# An antibody Fv against the Ruthgordonvirinae Cro protein

A tyrosine stood on one helix of the target site, with an arginine about a turn before it and another directly after. Its ring offered a flat face for packing and its hydroxyl a partner for hydrogen bonds, amid positively charged neighbors. The target was the Cro protein from Ruthgordonvirinae, possibly a single domain of it, and the binder was an antibody Fv.

Target sequence: MQHGKPAILRVNQDAVRQGMKRKRIPNFDVLAERLSVSRATIYRTVTGSDTPNPAVLAGLHLWLGIPWTRLLVAEDPNVDTASERLAS

Starting design: VH: QVQLVQSGAEVKETGESLNISCKVSGNRFSRHYYSWVRQMPGNGLEWMGRIYQNFGDLNYRPSFQGHVTISADKSTSTAYLQWRSLKASDTAMYYCARSELGKDKSGNDGFNMAIWGQGTMVTVSS VL: EIVMTQSPLTLPVTPGAPASISCRSSQSLLDSDGKEYLDWYLQKPGQSPQLLIYLVSNRFSGVPDRFSGSGSGTDFTLKISRVEAEDVGVYYCMQDLKGVDFGQGTRLEIK

Predicted complex (target, then binder):
Amino acid sequence: MQHGKPAILRVNQDAVRQGMKRKRIPNFDVLAERLSVSRATIYRTVTGSDTPNPAVLAGLHLWLGIPWTRLLVAEDPNVDTASERLAS
Amino acid sequence: QVQLVQSGAEVKETGESLNISCKVSGNRFSRHYYSWVRQMPGNGLEWMGRIYQNFGDLNYRPSFQGHVTISADKSTSTAYLQWRSLKASDTAMYYCARSELGKDKSGNDGFNMAIWGQGTMVTVSS
Amino acid sequence: EIVMTQSPLTLPVTPGAPASISCRSSQSLLDSDGKEYLDWYLQKPGQSPQLLIYLVSNRFSGVPDRFSGSGSGTDFTLKISRVEAEDVGVYYCMQDLKGVDFGQGTRLEIK
């Protein structure tokens, strides 16, 4: 199979949600303040609207205690199964 | 192609409860923010709050905190706005709106209320 | 909360003439990512609001190129190069940096 598009780095939303719960962070506004970034930057990084912001990734790892292997998910944009799962 | 279809107009009395709905046609319900926006008669738009079901992120404008409840049901692709006890000042048009996530044609991130429901008129009399 | 102040509140315009609507925020809308979270919406008579402009100057899909947005920091402007009858309605600026706040609206009228 030819590779058309490069792999996409995504954030594991469940890992972020669990980390926020463990640290008693109630919403993205508070998370943004704790990580010293904007709420919009949190949204884009966590929801996958763009390439994850390195500062957000670092903050999620350091201050929410999320291991890199739990936090980061690689997505193959050339696989129909990945597209189907995102559609649901 | 995505549509937000809101429940019908309501005529209520003060002190009654109310649940109005915003049903989303199409897919990916749980991967978007849904906002509720109030428009009192003759007045401008006022954001009330929003919910992201898949992540559980829920934010209220402070003036609405405790007075209304915003929720969503993934199984029915429906967002809700609820009152336990209506006030006469709750008389207004209520819109739901969906924020789009992702890039537009020019590569700019689109995080904006791009899709709106038709509105639900709520009239509260004493 | 960020106070969003629009001017004018009512804007009568001759068809074909340009129009300009100002929006001022009580604090900078510039995010650490270098973007400014200022959008413009139009509510035509009897209709739901519709998105016109996002991130200061980006036209939403299907919005005619006679609409343009500009500005930075705390001062933003929506311009319509040639007003048409279908442009009648109430225009709102909106910030989405810290919560969401709408301006009070500018009613565009054809005289």
């Amino acid at each position: 199979m030819q590779h058309g598009k490069p792999a996409i780095l995504r954030v594991n939303q469940d890992a972020v949600r669990q980390g926020m719960k463990r640290k008693r962070i109630p919403n993205f506004d508070v998370l943004a303040e704790r990580l010293s970034v904007s709420r919009a930057t949190i949204y884009r990084t966590v929801t996958g609207s763009d390439t994850p912001n390195p500062a957000v990734l670092a903050g999620l790892h350091l201050w929410l205690g999320i291991p890199w292997t739990r936090l980061l998910v690689a997505e193959d944009p050339n696989v129909d199964t990945a597209s189907e799962r995102l559609a649901s | 192609q995505v549509q937000l279809v809101q429940s019908g107009a309501e005529v209520k009395e003060t002190g009654e409860s109310l649940n109005i709905s915003c049903k989303v046609s199409g897919n990916r319900f749980s991967r978007h923010y849904y906002s509720w926006v109030r428009q009192m008669p003759g007045n401008g738009l006022e954001w009330m709050g929003r919910i992201y079901q898949n992540f559980g992120d829920l934010n209220y404008r402070p003036s609405f905190q405790g007075h209304v409840t915003i929720s969503a049901d993934k199984s029915t692709s429906t967002a809700y706005l609820q009152w336990r006890s209506l006030k006469a000042s709750d008389t207004a048009m209520y819109y739901c709106a969906r924020s789009e996530l992702g890039k537009d044609k020019s590569g700019n991130d689109g995080f904006n209320m791009a899709i709106w429901g038709q509105g639900t008129m709520v009239t509260v009399s004493s | 909360e960020i106070v969003m102040t629009q001017s004018p509140l009512t804007l009568p315009v001759t068809p074909g003439a340009p129009a300009s609507i100002s929006c001022r925020s009580s604090q900078s809308l510039l995010d650490s990512d270098g973007k400014e979270y200022l959008d413009w919406y139009l509510q035509k008579p009897g209709q739901s609001p519709q998105l016109l402009i996002y991130l200061v100057s980006n036209r939403f899909s299907g919005v005619p190129d006679r609409f343009s947005g500009s500005g930075s920091g705390t001062d933003f402007t929506l311009k319509i190069s040639r007003v048409e009858a279908e442009d009648v309605g109430v225009y709102y600026c909106m910030q989405d940096l810290k919560g969401v706040d709408f301006g009070q609206g500018t009613r565009l009228e054809i005289k």

Residues were numbered sequentially along each chain, not by an antibody convention. All structures and effects on binding were computed, with nothing measured. A script chose the replacements, and each step was compared with the running best. At first that was the starting design, which could not be placed on the target with confidence.

## Step 1: heavy-chain Asn27Gly and Arg31Gly

Heavy-chain Asn27Gly and Arg31Gly, both in CDR-H1, were expected to hurt. Glycine removed two polar side chains and allowed the backbone more freedom. With no reliable pose before or after, no contact could explain the result.

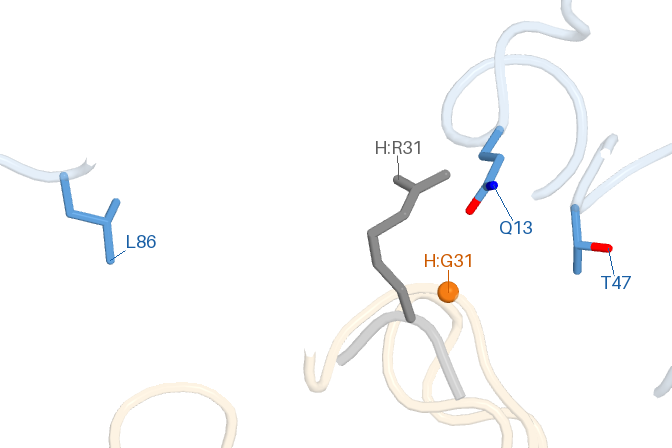
Heavy-chain Arg31Gly with target Gln13, Thr47 and Leu86; in the close-ups, old side chains are gray, new ones orange and target residues blue. Here and below, any dashes link polar atoms that lie close in one sampled model; the text follows the consensus of the predictions, so the two can differ.

## Step 2: heavy-chain Arg50Gln and Phe55Met

With heavy-chain Arg50Gln and Phe55Met, the design ranked lower. CDR-H2 gave up a positive charge and traded a rigid ring for a flexible chain, and the binder's placement stayed uncertain.

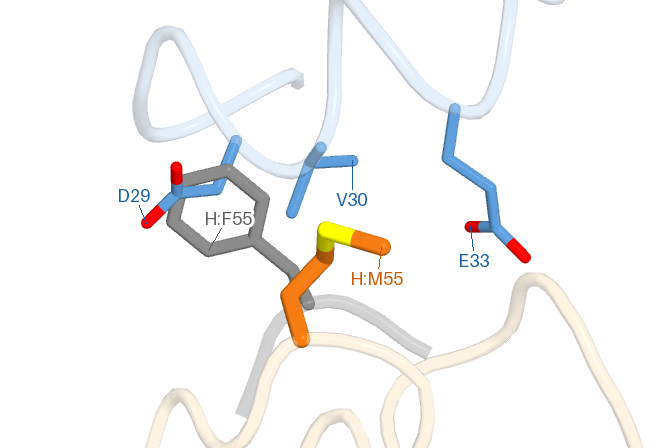
Heavy-chain Phe55Met, with the old binder laid onto the new pose, beside target Asp29, Val30 and Glu33.

## Step 3: heavy-chain Asn27Leu and Arg31Tyr

Heavy-chain Asn27Leu and Arg31Tyr were predicted to be harmful. Large, more hydrophobic side chains in CDR-H1 left the pose as unresolved as the glycines had.

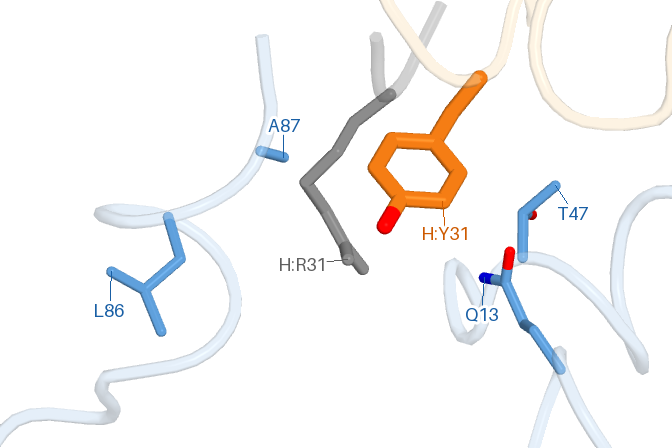
Heavy-chain Arg31Tyr with target Gln13, Thr47, Leu86 and Ala87.

## Step 4: heavy-chain Arg31His and Phe55Ser

Predicted affinity decreased with heavy-chain Arg31His and Phe55Ser. The pair shortened a CDR-H1 side chain and stripped an aromatic ring from CDR-H2, again without a trustworthy interface to interpret.

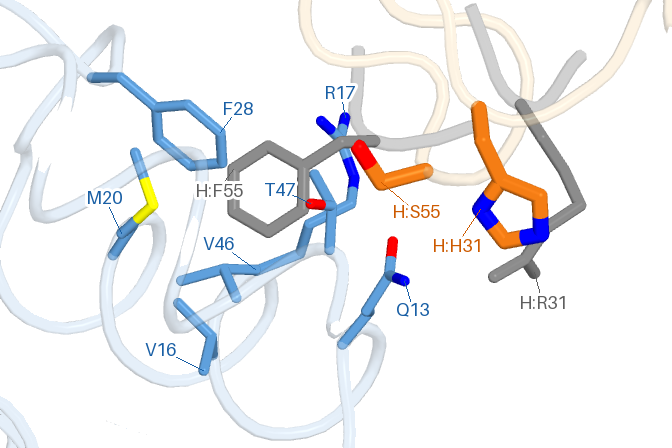
Heavy-chain Phe55Ser and Arg31His with target residues including Gln13, Val16, Phe28 and Val46.

## Step 5: heavy-chain Tyr33Glu and Gly102Asn

Heavy-chain Tyr33Glu in CDR-H1 and Gly102Asn in CDR-H3 ranked lower together. An acid might have seemed suited to an arginine-bearing site, but no definite pose emerged, and the starting design remained the running best.

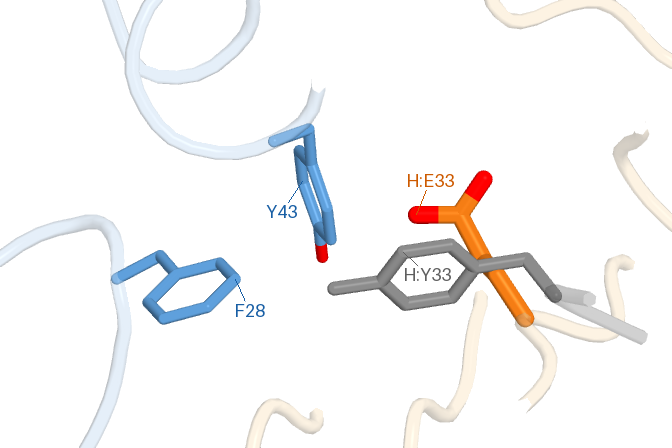
Heavy-chain Tyr33Glu with target Phe28 and Tyr43.

## Step 6: heavy-chain Gly56Asp and light-chain Gly99Leu

Heavy-chain Gly56Asp in CDR-H2 and light-chain Gly99Leu in CDR-L3 were expected to help, and both were carried forward. The binder now had a defined pose, yet neither new side chain touched the target consistently. Replacing glycines may have restricted the loops to useful shapes, although the contacts could not show this.

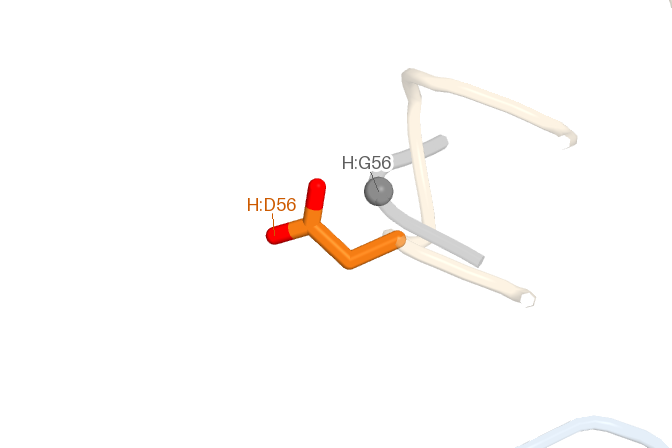
Heavy-chain Gly56Asp, with no target residue close enough to be drawn.

## Step 7: heavy-chain Asp57Ser and Asn112Ser

The combination of heavy-chain Asp57Ser and Asn112Ser was predicted to be harmful. In CDR-H2, Asp57 had formed a salt bridge with target Arg39, packed against target Phe28 and hydrogen-bonded to its backbone. Asn112, in CDR-H3, had made no lasting contact.

The pose became uncertain again, and the pair was dropped. Removing a charge partner for target Arg39 was a plausible cause in this background, though an indirect effect of Asn112Ser could not be excluded.

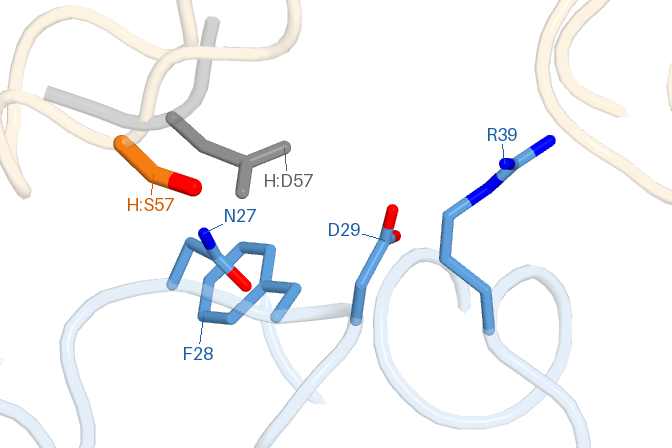
Heavy-chain Asp57Ser with target Asn27, Phe28, Asp29 and Arg39.

## Step 8: heavy-chain Arg31Asn and Tyr52Leu

Predicted affinity increased with heavy-chain Arg31Asn and Tyr52Leu, which entered the running best. Arg31 had only rested against target Gln13 and Ser88. Asn31 hydrogen-bonded to Gln13, packed against target Thr47 and bonded through its own backbone to target Tyr43. In CDR-H2, Leu52 kept the tyrosine's packing against target Phe28 and Tyr43, but gave up its bond to Gln13 and its contact with Thr47.

The work thus appeared to be redivided, with a short amide serving the polar partner and leucine the aromatic rings. Elsewhere, heavy-chain Leu101 gained contact with target Tyr43, while light-chain Lys35 came near the like-charged target Arg44. Heavy-chain Phe55 left target Met20, and heavy-chain Asp109 lost both its bond to target Ser49 and its proximity to target Asp50.

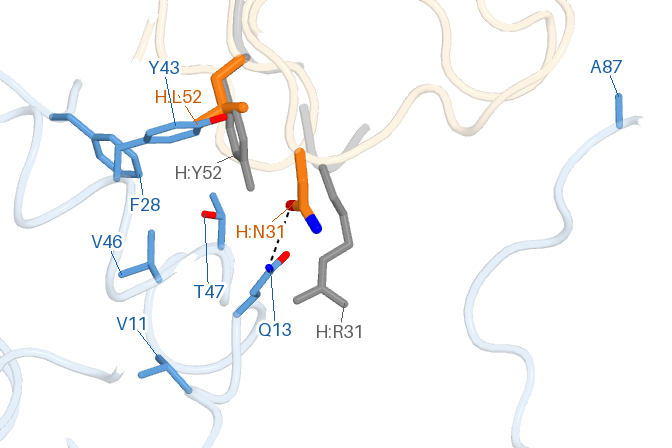
Heavy-chain Arg31Asn and Tyr52Leu with target residues including Gln13, Phe28, Tyr43 and Thr47.

## Step 9: heavy-chain Asn27Trp and Asn54Ser

Heavy-chain Asn27Trp and Asn54Ser were predicted to be harmless but no improvement, so they were not kept. Position 27 merely grazed the target's C-terminal end with either side chain. Ser54 retained the backbone hydrogen bond to target Arg17 but lost the asparagine's bond to target Gln13.

Heavy-chain Asn59 also lost a bond to target Asp29. Compensation may have come from heavy-chain Asp109 bonding to the backbone of target Ser49, and from light-chain Lys35 no longer crowding target Arg44.

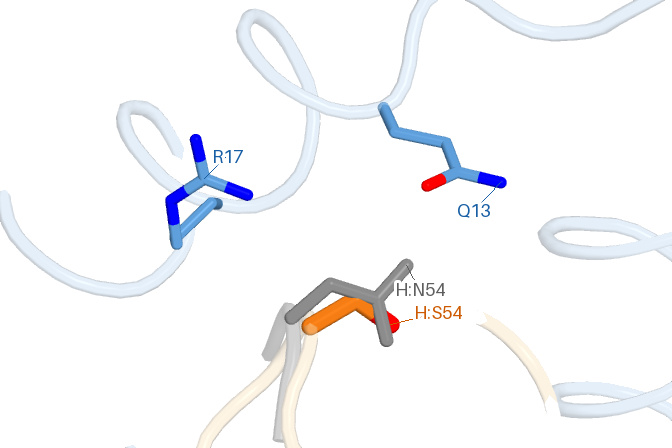
Heavy-chain Asn54Ser with target Gln13 and Arg17.

## Step 10: heavy-chain Gly26Glu, Phe29Glu and Phe55Trp

The design bearing heavy-chain Gly26Glu, Phe29Glu and Phe55Trp ranked lower and was set aside. Positions 26 and 29 made no persistent target contact in either form. Trp55 covered the same target residues as phenylalanine, namely Gln13, Val16, Phe28 and Val46, and also reached Arg17.

However, heavy-chain Asn31 and Asn54 both lost their hydrogen bonds to target Gln13. The larger ring may have disturbed this polar cluster, or the glutamates may have reshaped CDR-H1.

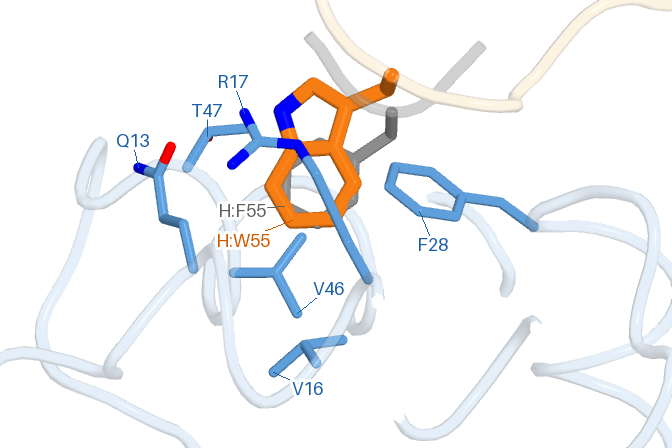
Heavy-chain Phe55Trp with target residues including Gln13, Val16, Arg17, Phe28 and Val46.

## Step 11: heavy-chain Tyr33Arg and Phe111Leu

Heavy-chain Tyr33Arg and Phe111Leu were expected to hurt and were not retained. Tyr33 had hydrogen-bonded to target Arg39 and packed against target Tyr43. Arginine preserved the packing but put a positive charge beside Arg39, the likeliest source of the penalty.

In CDR-H3, Leu111 packed against target Ala40 and Tyr43, whereas phenylalanine had only brushed Arg39. The backbone of light-chain Leu97 also bonded to target Arg39, but these gains were evidently insufficient.

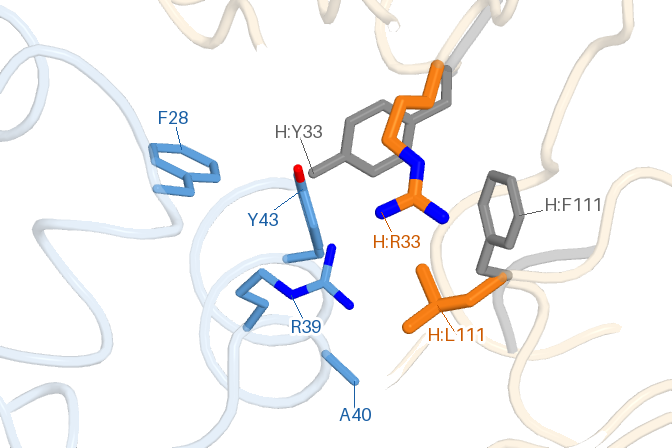
Heavy-chain Tyr33Arg and Phe111Leu with target Phe28, Arg39, Ala40 and Tyr43.

## Step 12: heavy-chain Leu58Ile and light-chain Leu97Val

Heavy-chain Leu58Ile and light-chain Leu97Val were predicted to be helpful and joined the running best. Neither leucine had engaged the target steadily. Afterward Ile58 just reached target Asn27, Val97 still made no regular contact, and heavy-chain Asp109 again lay near the like-charged target Asp50.

These contacts did not explain the gain. Both new side chains were beta-branched and might have adjusted the shapes of CDR-H2 and CDR-L3.

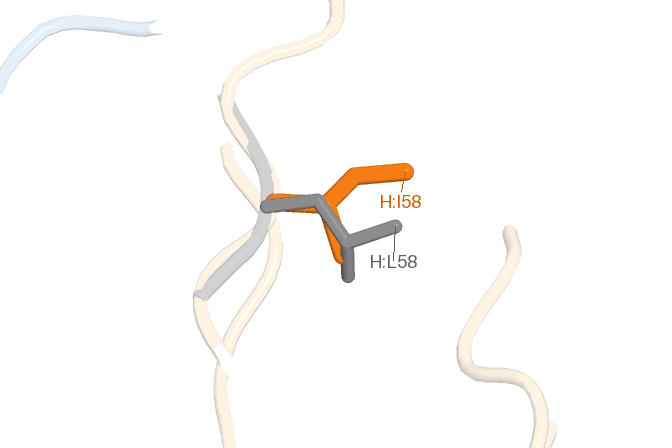
Heavy-chain Leu58Ile, with no target residue near enough to appear.

## Step 13: heavy-chain Arg28Tyr, Phe29Ser and Tyr33Leu

Predicted affinity decreased with heavy-chain Arg28Tyr, Phe29Ser and Tyr33Leu, leaving the running best unchanged. Tyr28 shed the arginine's repulsion with target Arg85, but also its packing against Arg85 and Leu86. Position 29 remained out of steady contact. Leu33 still packed against target Tyr43 but could not hydrogen-bond to target Arg39.

The pose shifted. Heavy-chain Asp57 and Asn59 now bonded to target Tyr43 and heavy-chain Leu52 met target Thr47, while the bonds from heavy-chain Asn31 to Tyr43 and Asn54 to Gln13 disappeared. Tyr33 may have helped set the binder's position, though the loss of Phe29 could also have unsettled the loop.

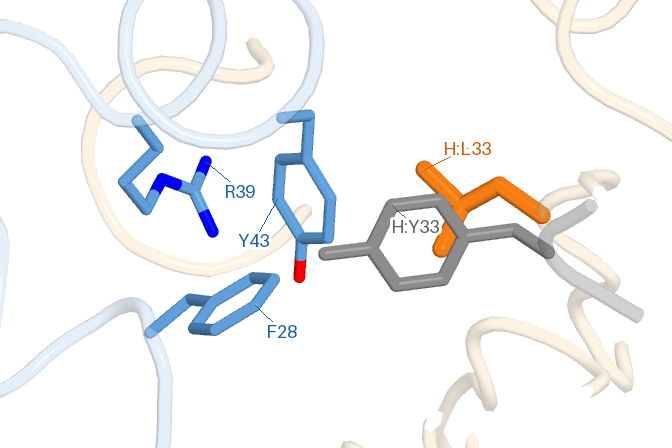
Heavy-chain Tyr33Leu with target Phe28, Arg39 and Tyr43.

## Step 14: heavy-chain Asp57Ser and Ser99Glu

With heavy-chain Asp57Ser and Ser99Glu, the design ranked higher and became the running best. Ser57 kept the hydrogen bond to the backbone of target Phe28 and packed against target Asn27 instead of Phe28. In CDR-H3, Glu99 formed a salt bridge with target Arg39, where serine had made no stable contact.

Unlike in step 7, Asp57 was no longer bridging to Arg39 when it was replaced, and a new acid arrived with the serine. Either difference might explain the opposite outcome.

Heavy-chain Tyr33 switched from bonding with target Arg39 to packing against it, heavy-chain Arg50 paired with target Asp29, and heavy-chain Asp56 met target Arg17. The backbone bond from heavy-chain Asn54 to Arg17 was lost, as was contact between light-chain Tyr37 and target Ala40.

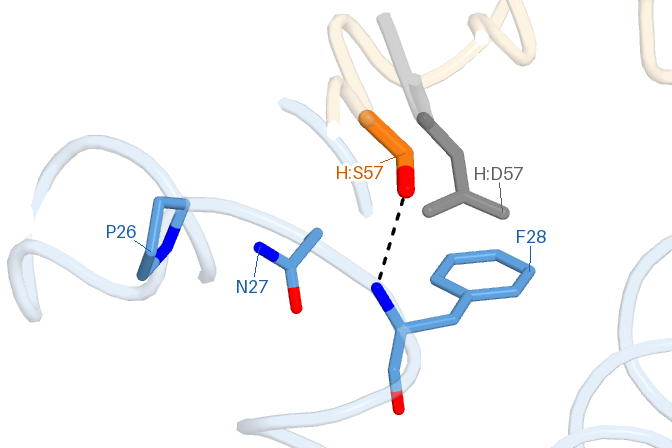
Heavy-chain Asp57Ser with target Pro26, Asn27 and Phe28.

## Step 15: heavy-chain Gln53Pro and Asp109Gln, light-chain Lys35Asn

Heavy-chain Gln53Pro and Asp109Gln, with light-chain Lys35Asn, were expected to help and were kept. Asp109 in CDR-H3 had formed a salt bridge with target Arg44 at the price of lying near target Asp50. Neutral Gln109 packed against Arg44, bonded to it through its own backbone, and hydrogen-bonded to the backbone of target Ser49. In CDR-L1, Asn35 only skimmed Arg44, without the lysine's like charge. Position 53 made no steady contact either way.

Relief of these repulsions plausibly outweighed the lost bridge. Around target Arg17, heavy-chain Asn54 regained its backbone bond, heavy-chain Asp56 lost its packing and a salt bridge, and heavy-chain Lys74 brought a like charge close. Heavy-chain Ser57 lost its bond to target Phe28.

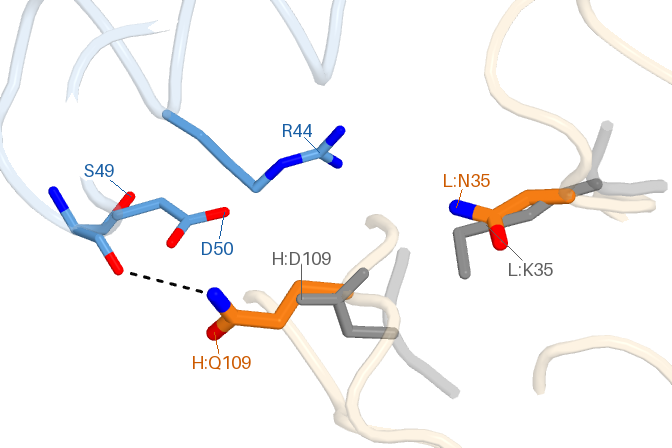
Heavy-chain Asp109Gln and light-chain Lys35Asn with target Arg44, Ser49 and Asp50.

## The final design

Step 15 gave the best design overall, which ranked far above the start and had a confidently predicted interface. It carried heavy-chain Arg31Asn, Tyr52Leu, Gln53Pro, Gly56Asp, Asp57Ser, Leu58Ile, Ser99Glu and Asp109Gln, with light-chain Lys35Asn, Leu97Val and Gly99Leu.

Final design: VH: QVQLVQSGAEVKETGESLNISCKVSGNRFSNHYYSWVRQMPGNGLEWMGRILPNFDSINYRPSFQGHVTISADKSTSTAYLQWRSLKASDTAMYYCAREELGKDKSGNQGFNMAIWGQGTMVTVSS VL: EIVMTQSPLTLPVTPGAPASISCRSSQSLLDSDGNEYLDWYLQKPGQSPQLLIYLVSNRFSGVPDRFSGSGSGTDFTLKISRVEAEDVGVYYCMQDVKLVDFGQGTRLEIK

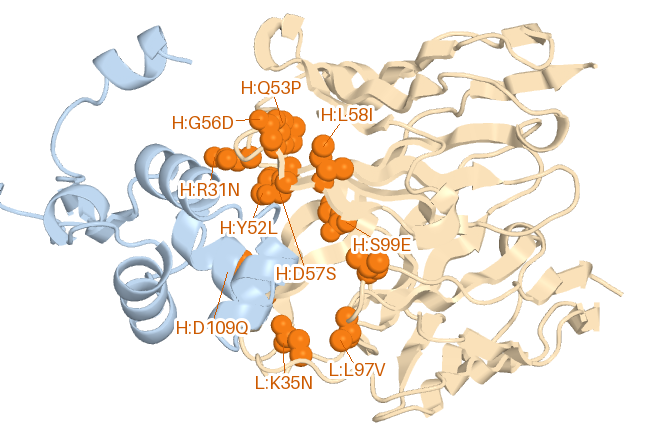
The whole final complex, with the target pale blue, the binder pale orange and side chains that differ from the start as orange spheres.

## What the predictions favored

Every step combined replacements, so these preferences were inferences from the modelled complexes. The predictions favored aromatic and aliphatic side chains around target Tyr43, supplied by heavy-chain Tyr33, Leu52, Leu101 and Phe111. Heavy-chain Phe55 covered target Val16, Phe28 and Val46, and short amides at heavy-chain 31 and 54 hydrogen-bonded to target Gln13.

The target's Arg39 and Arg44 were served by well-placed acids: heavy-chain Glu99 and light-chain Asp96 for Arg39, and light-chain Asp33 for Arg44. Heavy-chain Arg50 paired with target Asp29 despite its nearness to Arg39. Where target Arg44 and Asp50 were both within reach, a neutral amide at heavy-chain 109 appeared preferable to an acid.

The likely things to avoid were a positive charge at heavy-chain 33 or light-chain 35, and leaving target Arg39 without an acidic partner. Every design that replaced heavy-chain Tyr33 or Phe55 ranked lower, as did those that replaced heavy-chain Phe29, although it made no steady target contact.